Biochemist: The target is a YbjN domain-containing protein from Variovorax: MPSFLFFRKGGLDTDSEDFPGLVSVAAYLKQLSAQEHERKPTDADGFLRELDAVPWSELMAAWLVEQAGPLPALVLCTGDMKVQLGVSGIFHEQLHYYQCTFNREVKKGWFSKETQNLSFEIHAREDVAGLVRQFVQGSFDALADEARRIGQNFVA

The starting minibinder is: MTILEFFRQELRMKFELQDEKRRKGYDGEISIAINEWKAEINILARFLIVPKGMTKEEFMQVFEEVKQ

A model of the two together, with the target as the first chain:
């Protein structure tokens, strides 16, 4: 199964007067998907090279100043966007870890769908690399199990 | 604005997202947004507790205050 990546810039698009400074659901949703059309093919090594190239400390500092909108993230996804692994480097002051989100469509019943949604912290880069390889292999059940086993959550 | 004020703003976003989910019923995009918001809250909590010295009890009071 081919994998793609895009970079989510984060923050809010401030060019609309309809969303003055304070966060709205509509503005947040718009920003979450704003760069999906820029997705390009990748393999595991390509994603990891990009992950290491992102200036996470500068982006985190900017996000904390802007104080609006979603985190900047490098997003690994399927072409149809039905499965996504978002990775944000939380490199700021004494913090140095990866905040991750895993989202995929799953069947609930015969005629309905839900998403599986996991949010977790990973402190070792090699553990992020393992999840990225599982994603590219299409091993999504294994990825979710591994994320639950090794992932941390500071707040429930 | 302060980190605490940002955290309060993010909590209000959560309640707005949850209300929107209730009005629309199941929506995959809103469920993903709630997951991203959860990630943001987790980061902000770390900044409030670890470098600021906020106790867990103080953190829970902020959380309950915003739920009103």
């Amino acid at each position: 199964m081919p994998s793609f990546l895009f970079f989510r810039k984060g923050g809010l698009d401030t060019d609309s007067e309809d969303f003055p400074g304070l966060v709205s659901v509509a503005a947040y949703l718009k920003q979450l998907s704003a760069q999906e059309h820029e997705r390009k093919p990748t393999d595991a090594d390509g994603f990891l090279r990009e992950l290491d190239a992102v200036p996470w400390s500068e982006l985190m500092a900017a996000w904390l100043v802007e104080q609006a909108g979603p985190l900047p993230a490098l997003v690994l996804c399927t072409g149809d966007m039905k499965v996504q692994l978002g990775v944000s480097g939380i490199f700021h002051e004494q913090l140095h870890y990866y905040q991750c989100t895993f989202n995929r469509e799953v069947k609930k019943g015969w005629f309905s769908k839900e998403t599986q949604n996991l949010s977790f912290e990973i402190h070792a880069r090699e553990d992020v690399a393992g999840l990225v390889r599982q994603f590219v292999q299409g091993s999504f059940d294994a990825l979710a199990d591994e994320a639950r086993r090794i992932g941390q959550n500071f707040v429930a | 604005m302060t980190i605490l004020e940002f955290f309060r703003q993010e909590l209000r976003m959560k309640f707005e997202l949850q209300d929107e989910k209730r009005r629309k019923g199941y929506d995959g995009e809103i469920s993903i947004a709630i997951n991203e918001w959860k990630a943001e809250i987790n980061i902000l909590a770390r900044f409030l507790i670890v470098p600021k010295g906020m106790t867990k009890e103080e953190f829970m009071q902020v959380f309950e205050e915003v739920k009103q």

Nothing here is measured; all structures and effects on binding are computed predictions.

What would you expect from changing the binder's leucine 17 to phenylalanine and phenylalanine 47 to isoleucine?

Structural biologist: Much weaker predicted binding than the start, our reference until something beats it. Leu17 originally touches target Val25, and Phe47 sits against target Leu64, His92 and Leu95. The mutant has no reliable placement, and neither change can be blamed alone.

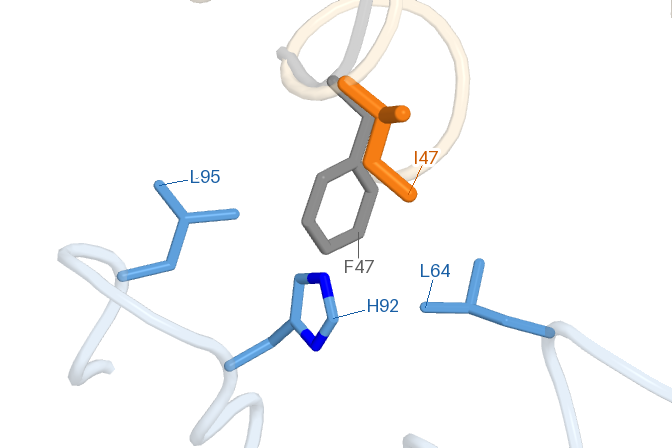
Phenylalanine 47 to isoleucine, old side chain gray and new orange, with target Leu64, His92 and Leu95 in blue. Dashes in these pictures mark polar contacts in a single prediction; the text follows the consensus of the predictions, so the two can differ.

Biochemist: Should I worry about glutamate 20 to aspartate with valine 50 to serine?

Structural biologist: Yes, binding is predicted to worsen sharply, leaving the pose uncertain. Glu20 only grazes target Val25, but Val50 rests on target Phe154, whose ring may be poorly served by a small polar serine.

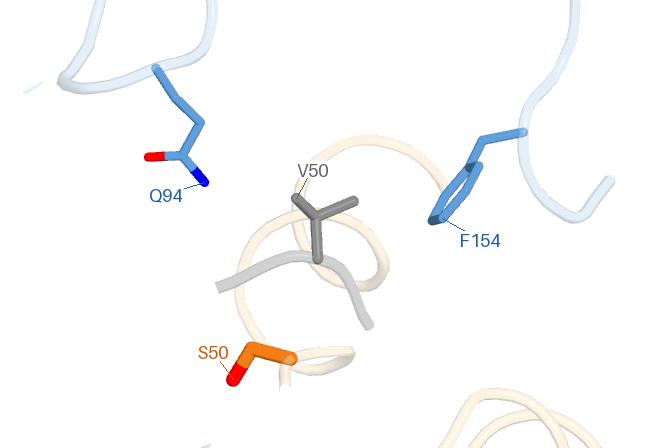
Valine 50 to serine, with target Gln94 and Phe154.

Biochemist: How do leucine 17 to valine and phenylalanine 47 to leucine alter the interaction?

Structural biologist: The modelled interaction is greatly diminished, with no dependable pose. Both side chains stay hydrophobic but shrink, perhaps loosening their fit against target Val25 and the Leu64 patch.

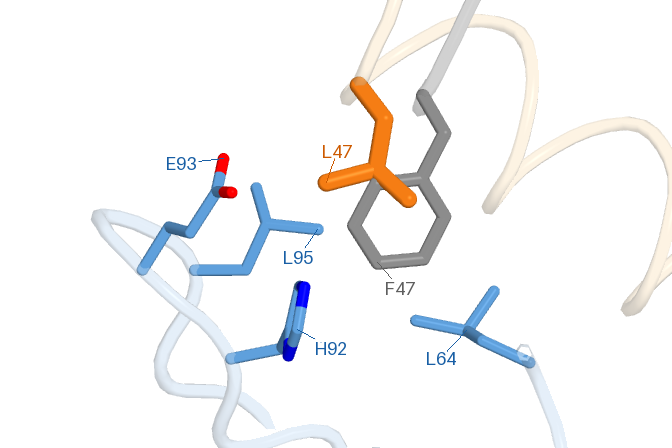
Phenylalanine 47 to leucine, with target Leu64, His92 and Leu95.

Biochemist: What should glutamine 9 to arginine and alanine 39 to leucine do?

Structural biologist: I'd expect them to weaken binding severely. Gln9 hydrogen-bonds to the target's Gln67 backbone, and Ala39 lies against target Gln99. Leucine might crowd that spot, though the mutant's placement is too uncertain to tell.

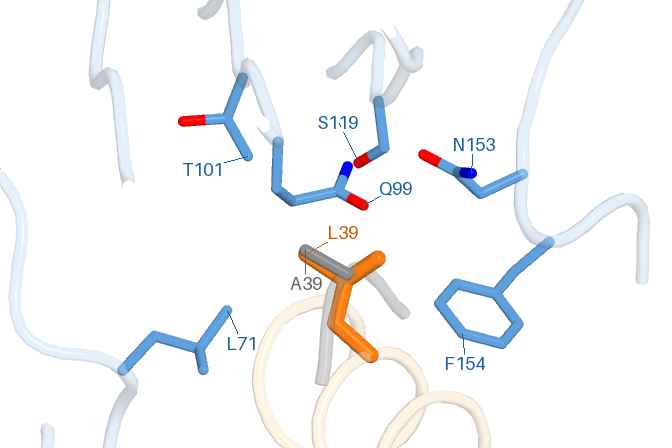
Alanine 39 to leucine, with target Gln99, Thr101 and Ser119.

Biochemist: Could methionine 13 to serine with leucine 44 to tryptophan wreck binding?

Structural biologist: Yes, a large loss is predicted, with no convincing complex. Met13 covers target Val23 through Val25, and Leu44 meets target Trp63. Lost hydrophobic cover or added bulk could be responsible.

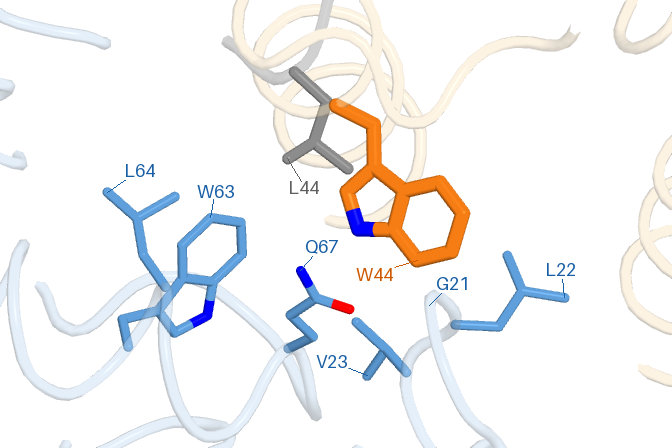
Leucine 44 to tryptophan, with target Val23, Trp63 and Gln67.

Biochemist: Tell me how glutamine 9 to histidine affects the interaction.

Structural biologist: It is diminished in the prediction. Histidine loses the hydrogen bond to the target's Gln67 backbone and finds no steady partner. Binder contacts with target Ser24, Val25 and Tyr28 also disappear, suggesting that glutamine helps seat this reference.

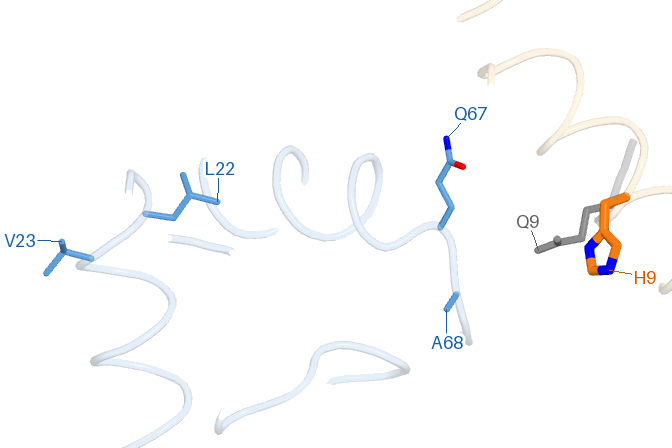
Glutamine 9 to histidine, with target Val23 and Gln67.

Biochemist: What do you expect of phenylalanine 6 to valine with isoleucine 43 to lysine?

Structural biologist: Far weaker predicted binding, without a trustworthy pose. Phe6 lies against target Trp63 and Gln67, and Ile43 against target Leu71, Ile90 and Gln99. Valine offers less surface, and lysine probably brings charge into a largely greasy site.

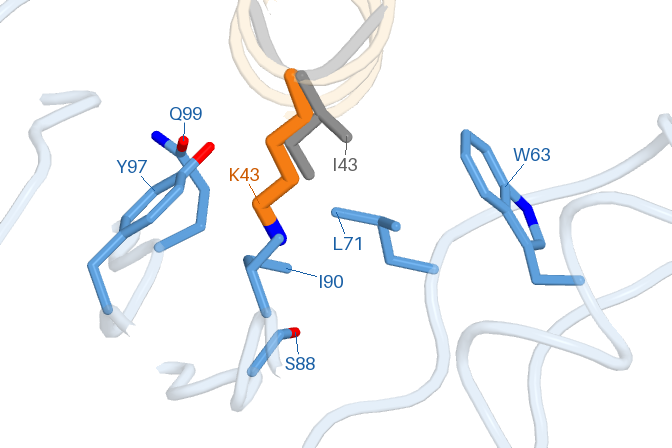
Isoleucine 43 to lysine, overlaid on the reference pose, with target Leu71, Ile90 and Gln99.

Biochemist: Is asparagine 35 to histidine with arginine 46 to phenylalanine a concern?

Structural biologist: Yes, computed binding falls steeply. Asn35 hydrogen-bonds to the target's Asn103 and Leu118 backbone, while Arg46 forms a salt bridge with target Glu121. The new contacts are unclear, but phenylalanine cannot supply that charge.

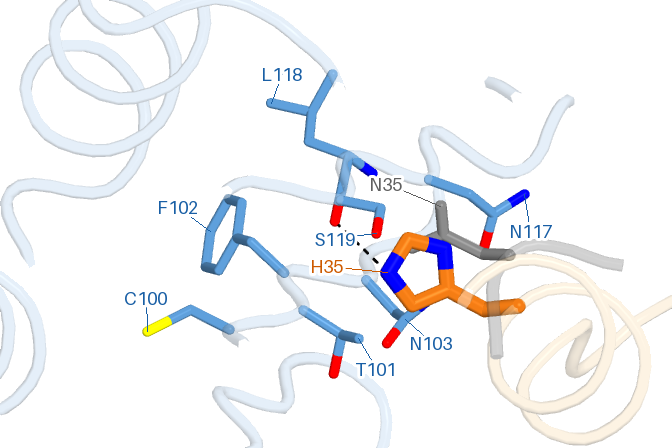
Asparagine 35 to histidine, with target Asn103, Asn117 and Leu118.

Biochemist: How is binding altered by glutamine 9 to glutamate and tyrosine 26 to aspartate?

Structural biologist: It is predicted to weaken. Gln9's bond to target Gln67 goes, as does Tyr26's hold on the target loop from Lys113 to Thr115. Neither acid finds a lasting partner, and contacts gained elsewhere apparently don't compensate.

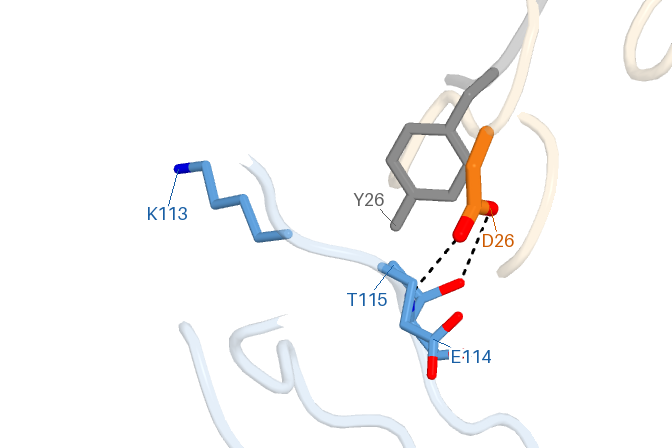
Tyrosine 26 to aspartate, with target Lys113, Glu114 and Thr115.

Biochemist: What would tryptophan 37 to leucine do, if anything?

Structural biologist: Greatly strengthen predicted binding, making this mutant the reference. Tryptophan hardly reaches target Tyr28, whereas leucine nestles against it. The smaller side chain may let the helices settle: binder Glu16 now meets target Val25, and binder Asn42 hydrogen-bonds to target Asn153.

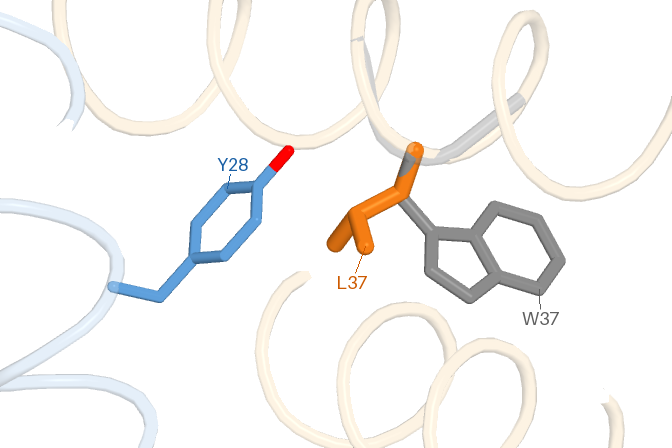
Tryptophan 37 to leucine, with target Tyr28.

Biochemist: Should tyrosine 26 to aspartate with alanine 33 to isoleucine worry me?

Structural biologist: Yes, modelled binding is far worse, with no credible pose. Tyr26 hydrogen-bonds to target Glu105 and covers the neighbouring loop, while Ala33 touches target Tyr28. Losing the ring could matter, or isoleucine may be too bulky.

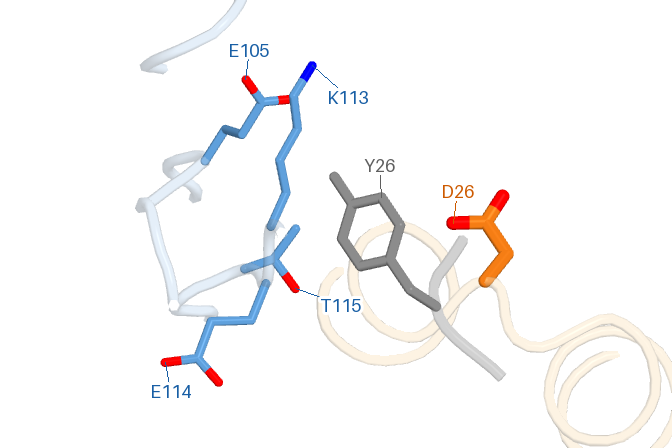
Tyrosine 26 to aspartate, overlaid on the reference pose, with target Glu105 and Lys113 through Thr115.

Biochemist: How do isoleucine 32 to tyrosine and asparagine 35 to tyrosine affect the interaction?

Structural biologist: The predicted interaction is much diminished, its geometry unresolved. Both original residues meet target Asn103, and Asn35 also bonds to the target's Leu118 and Ser119 backbone. Two large rings may not fit against those strands.

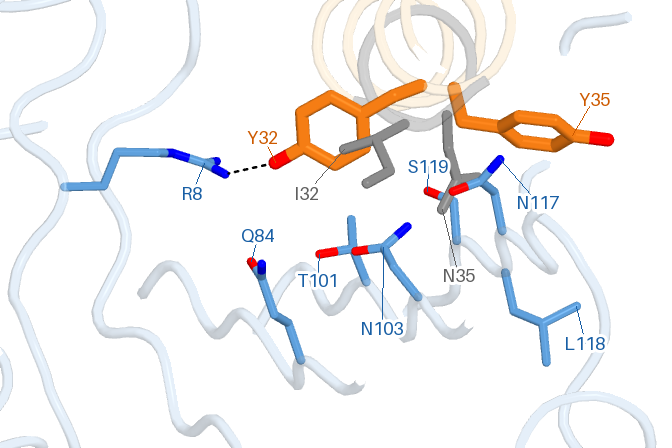
Isoleucine 32 and asparagine 35 to tyrosine, with target Asn103, Leu118 and Ser119.

Biochemist: What would you expect from phenylalanine 47 to valine with proline 51 to aspartate?

Structural biologist: Stronger predicted binding, so both join the reference. Local contacts don't explain it: Val47 gives up most of the ring's packing, and Asp51 approaches the like-charged target Glu93. Resettling may help, since binder Ile3, Ile43 and Val50 gain contacts with target Leu64, Met60 and Leu95, respectively.

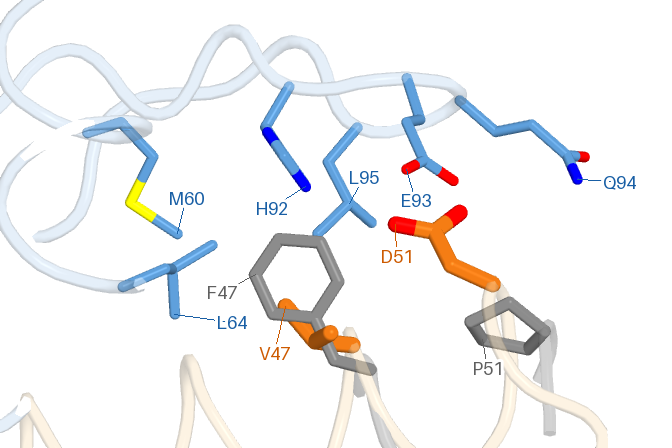
Phenylalanine 47 to valine and proline 51 to aspartate, with target His92, Glu93 and Leu95.

Biochemist: Might glutamate 10 to arginine with phenylalanine 59 to valine hurt binding?

Structural biologist: No, they are predicted to enhance it, and both carry forward. Glu10 scarcely touches the target, but arginine reaches its Tyr28 and hydrogen-bonds to its Gly69 backbone. Binder Asp51 also bonds to target His92. These gains may outweigh losing Phe59's contact with target Val155.

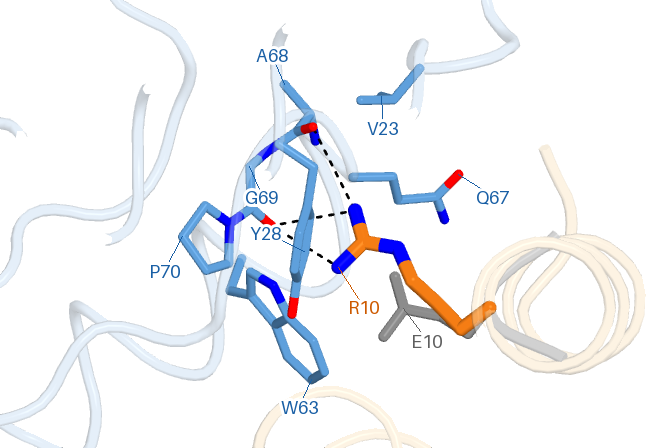
Glutamate 10 to arginine, with target Tyr28, Trp63 and Gly69.

Biochemist: Describe the effect of tyrosine 26 to aspartate with glutamate 36 to asparagine.

Structural biologist: The computed interaction is essentially unaltered, so the reference stays. Asp26 trades the ring's contacts for a hydrogen bond to target Thr115. Asn36 loses the salt bridge to target Arg8 but still touches target Leu32.

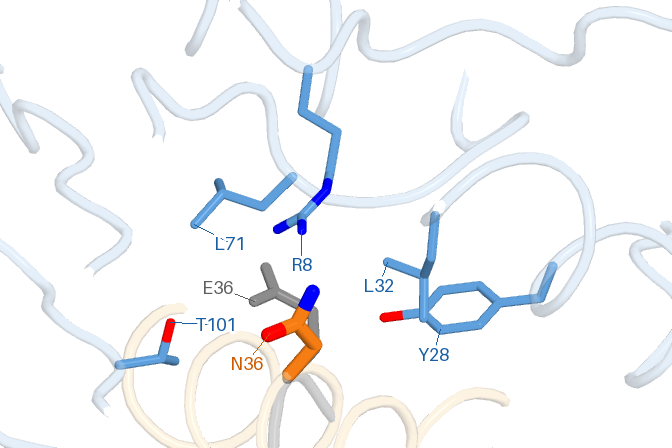
Glutamate 36 to asparagine, with target Arg8 and Leu32.

Biochemist: What should glutamine 9 to alanine and glutamate 36 to threonine do?

Structural biologist: Next to nothing to predicted binding, and neither is kept. In this reference Gln9 only brushes target Gly21 through Val23, so alanine has little to lose. Thr36 retains target Leu32, and the salt bridge again looks dispensable.

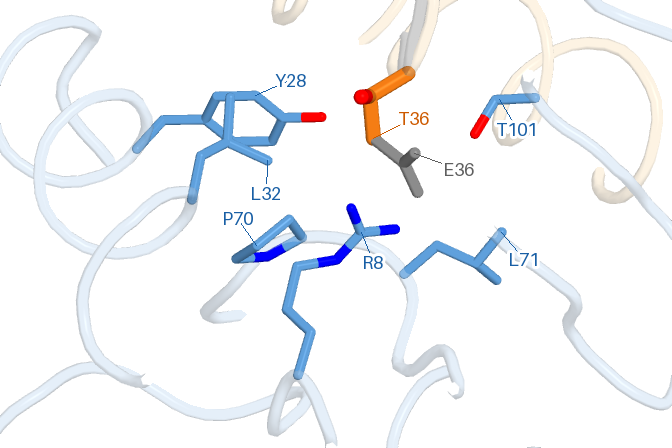
Glutamate 36 to threonine, with target Arg8 and Leu32.

Biochemist: Need I worry about phenylalanine 6 to tyrosine?

Structural biologist: No, modelled binding hardly moves, and the reference stands. The ring still meets target Trp63 and Gln67, gaining a hydrogen bond to the former while losing touch with target Leu64.

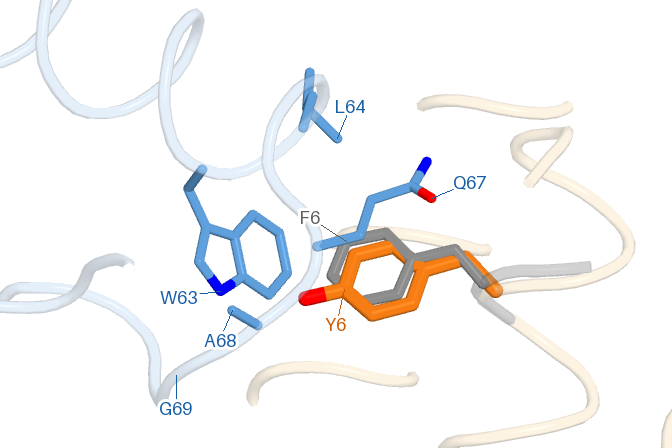
Phenylalanine 6 to tyrosine, with target Trp63, Leu64 and Gln67.

Biochemist: How do asparagine 42 to aspartate and isoleucine 43 to tyrosine alter the interaction?

Structural biologist: It is predicted to stay about level, so neither is adopted. Asp42 keeps bonding to the target's terminal backbone but loses hydrogen bonds to its Gln99, Glu121 and Asn153, and may repel that glutamate. Tyr43 newly reaches target Trp63, Leu64 and His92, possibly compensating.

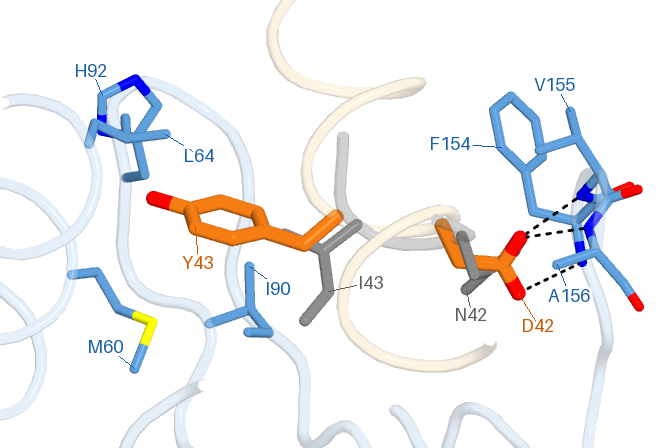
Asparagine 42 to aspartate and isoleucine 43 to tyrosine, with target Leu64, His92 and Phe154.

Biochemist: Which design ranks best overall?

Structural biologist: The one carrying Arg10, Leu37, Val47, Asp51 and Val59, predicted to bind far better than the start: MTILEFFRQRLRMKFELQDEKRRKGYDGEISIAINELKAEINILARVLIVDKGMTKEEVMQVFEEVKQ

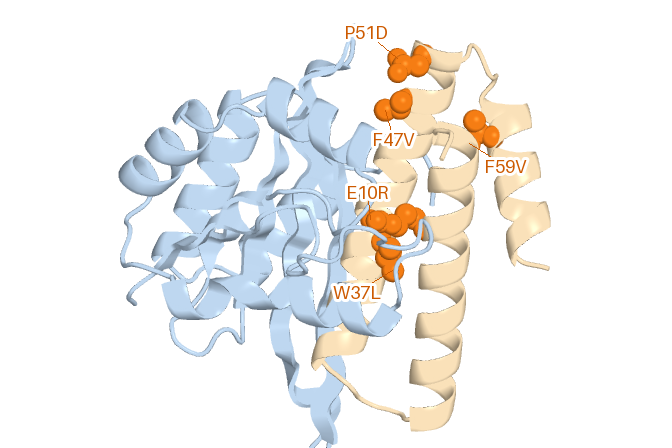
The final complex, target pale blue and binder pale orange, with side chains that differ from the start as orange spheres.

Biochemist: What does this target want from a binder?

Structural biologist: The predictions favor well-fitted hydrophobic side chains, most clearly Leu37 against target Tyr28, the only gain traced to a single change. The binder also uses phenylalanine or tyrosine at 6 and Leu44 against target Trp63, Met13 and Leu17 over target Val25, and Ile43 and Val50 around target Ile90 and Leu95.

Its favored polar anchors are Asn35 along the target's strands, Asn42 at the target's tail, Arg46 beside target Glu121 and Arg10 reaching target Gly69. Binder position 36 seems not to need its charge, and valine suffices at 47 alongside Asp51.

The predictions discourage tryptophan at binder position 37. More tentatively, since these changes come in pairs, they argue against extra bulk at 32, 33, 35, 39 and 44, serine at 13 or 50, lysine at 43, and removing the charge at 46.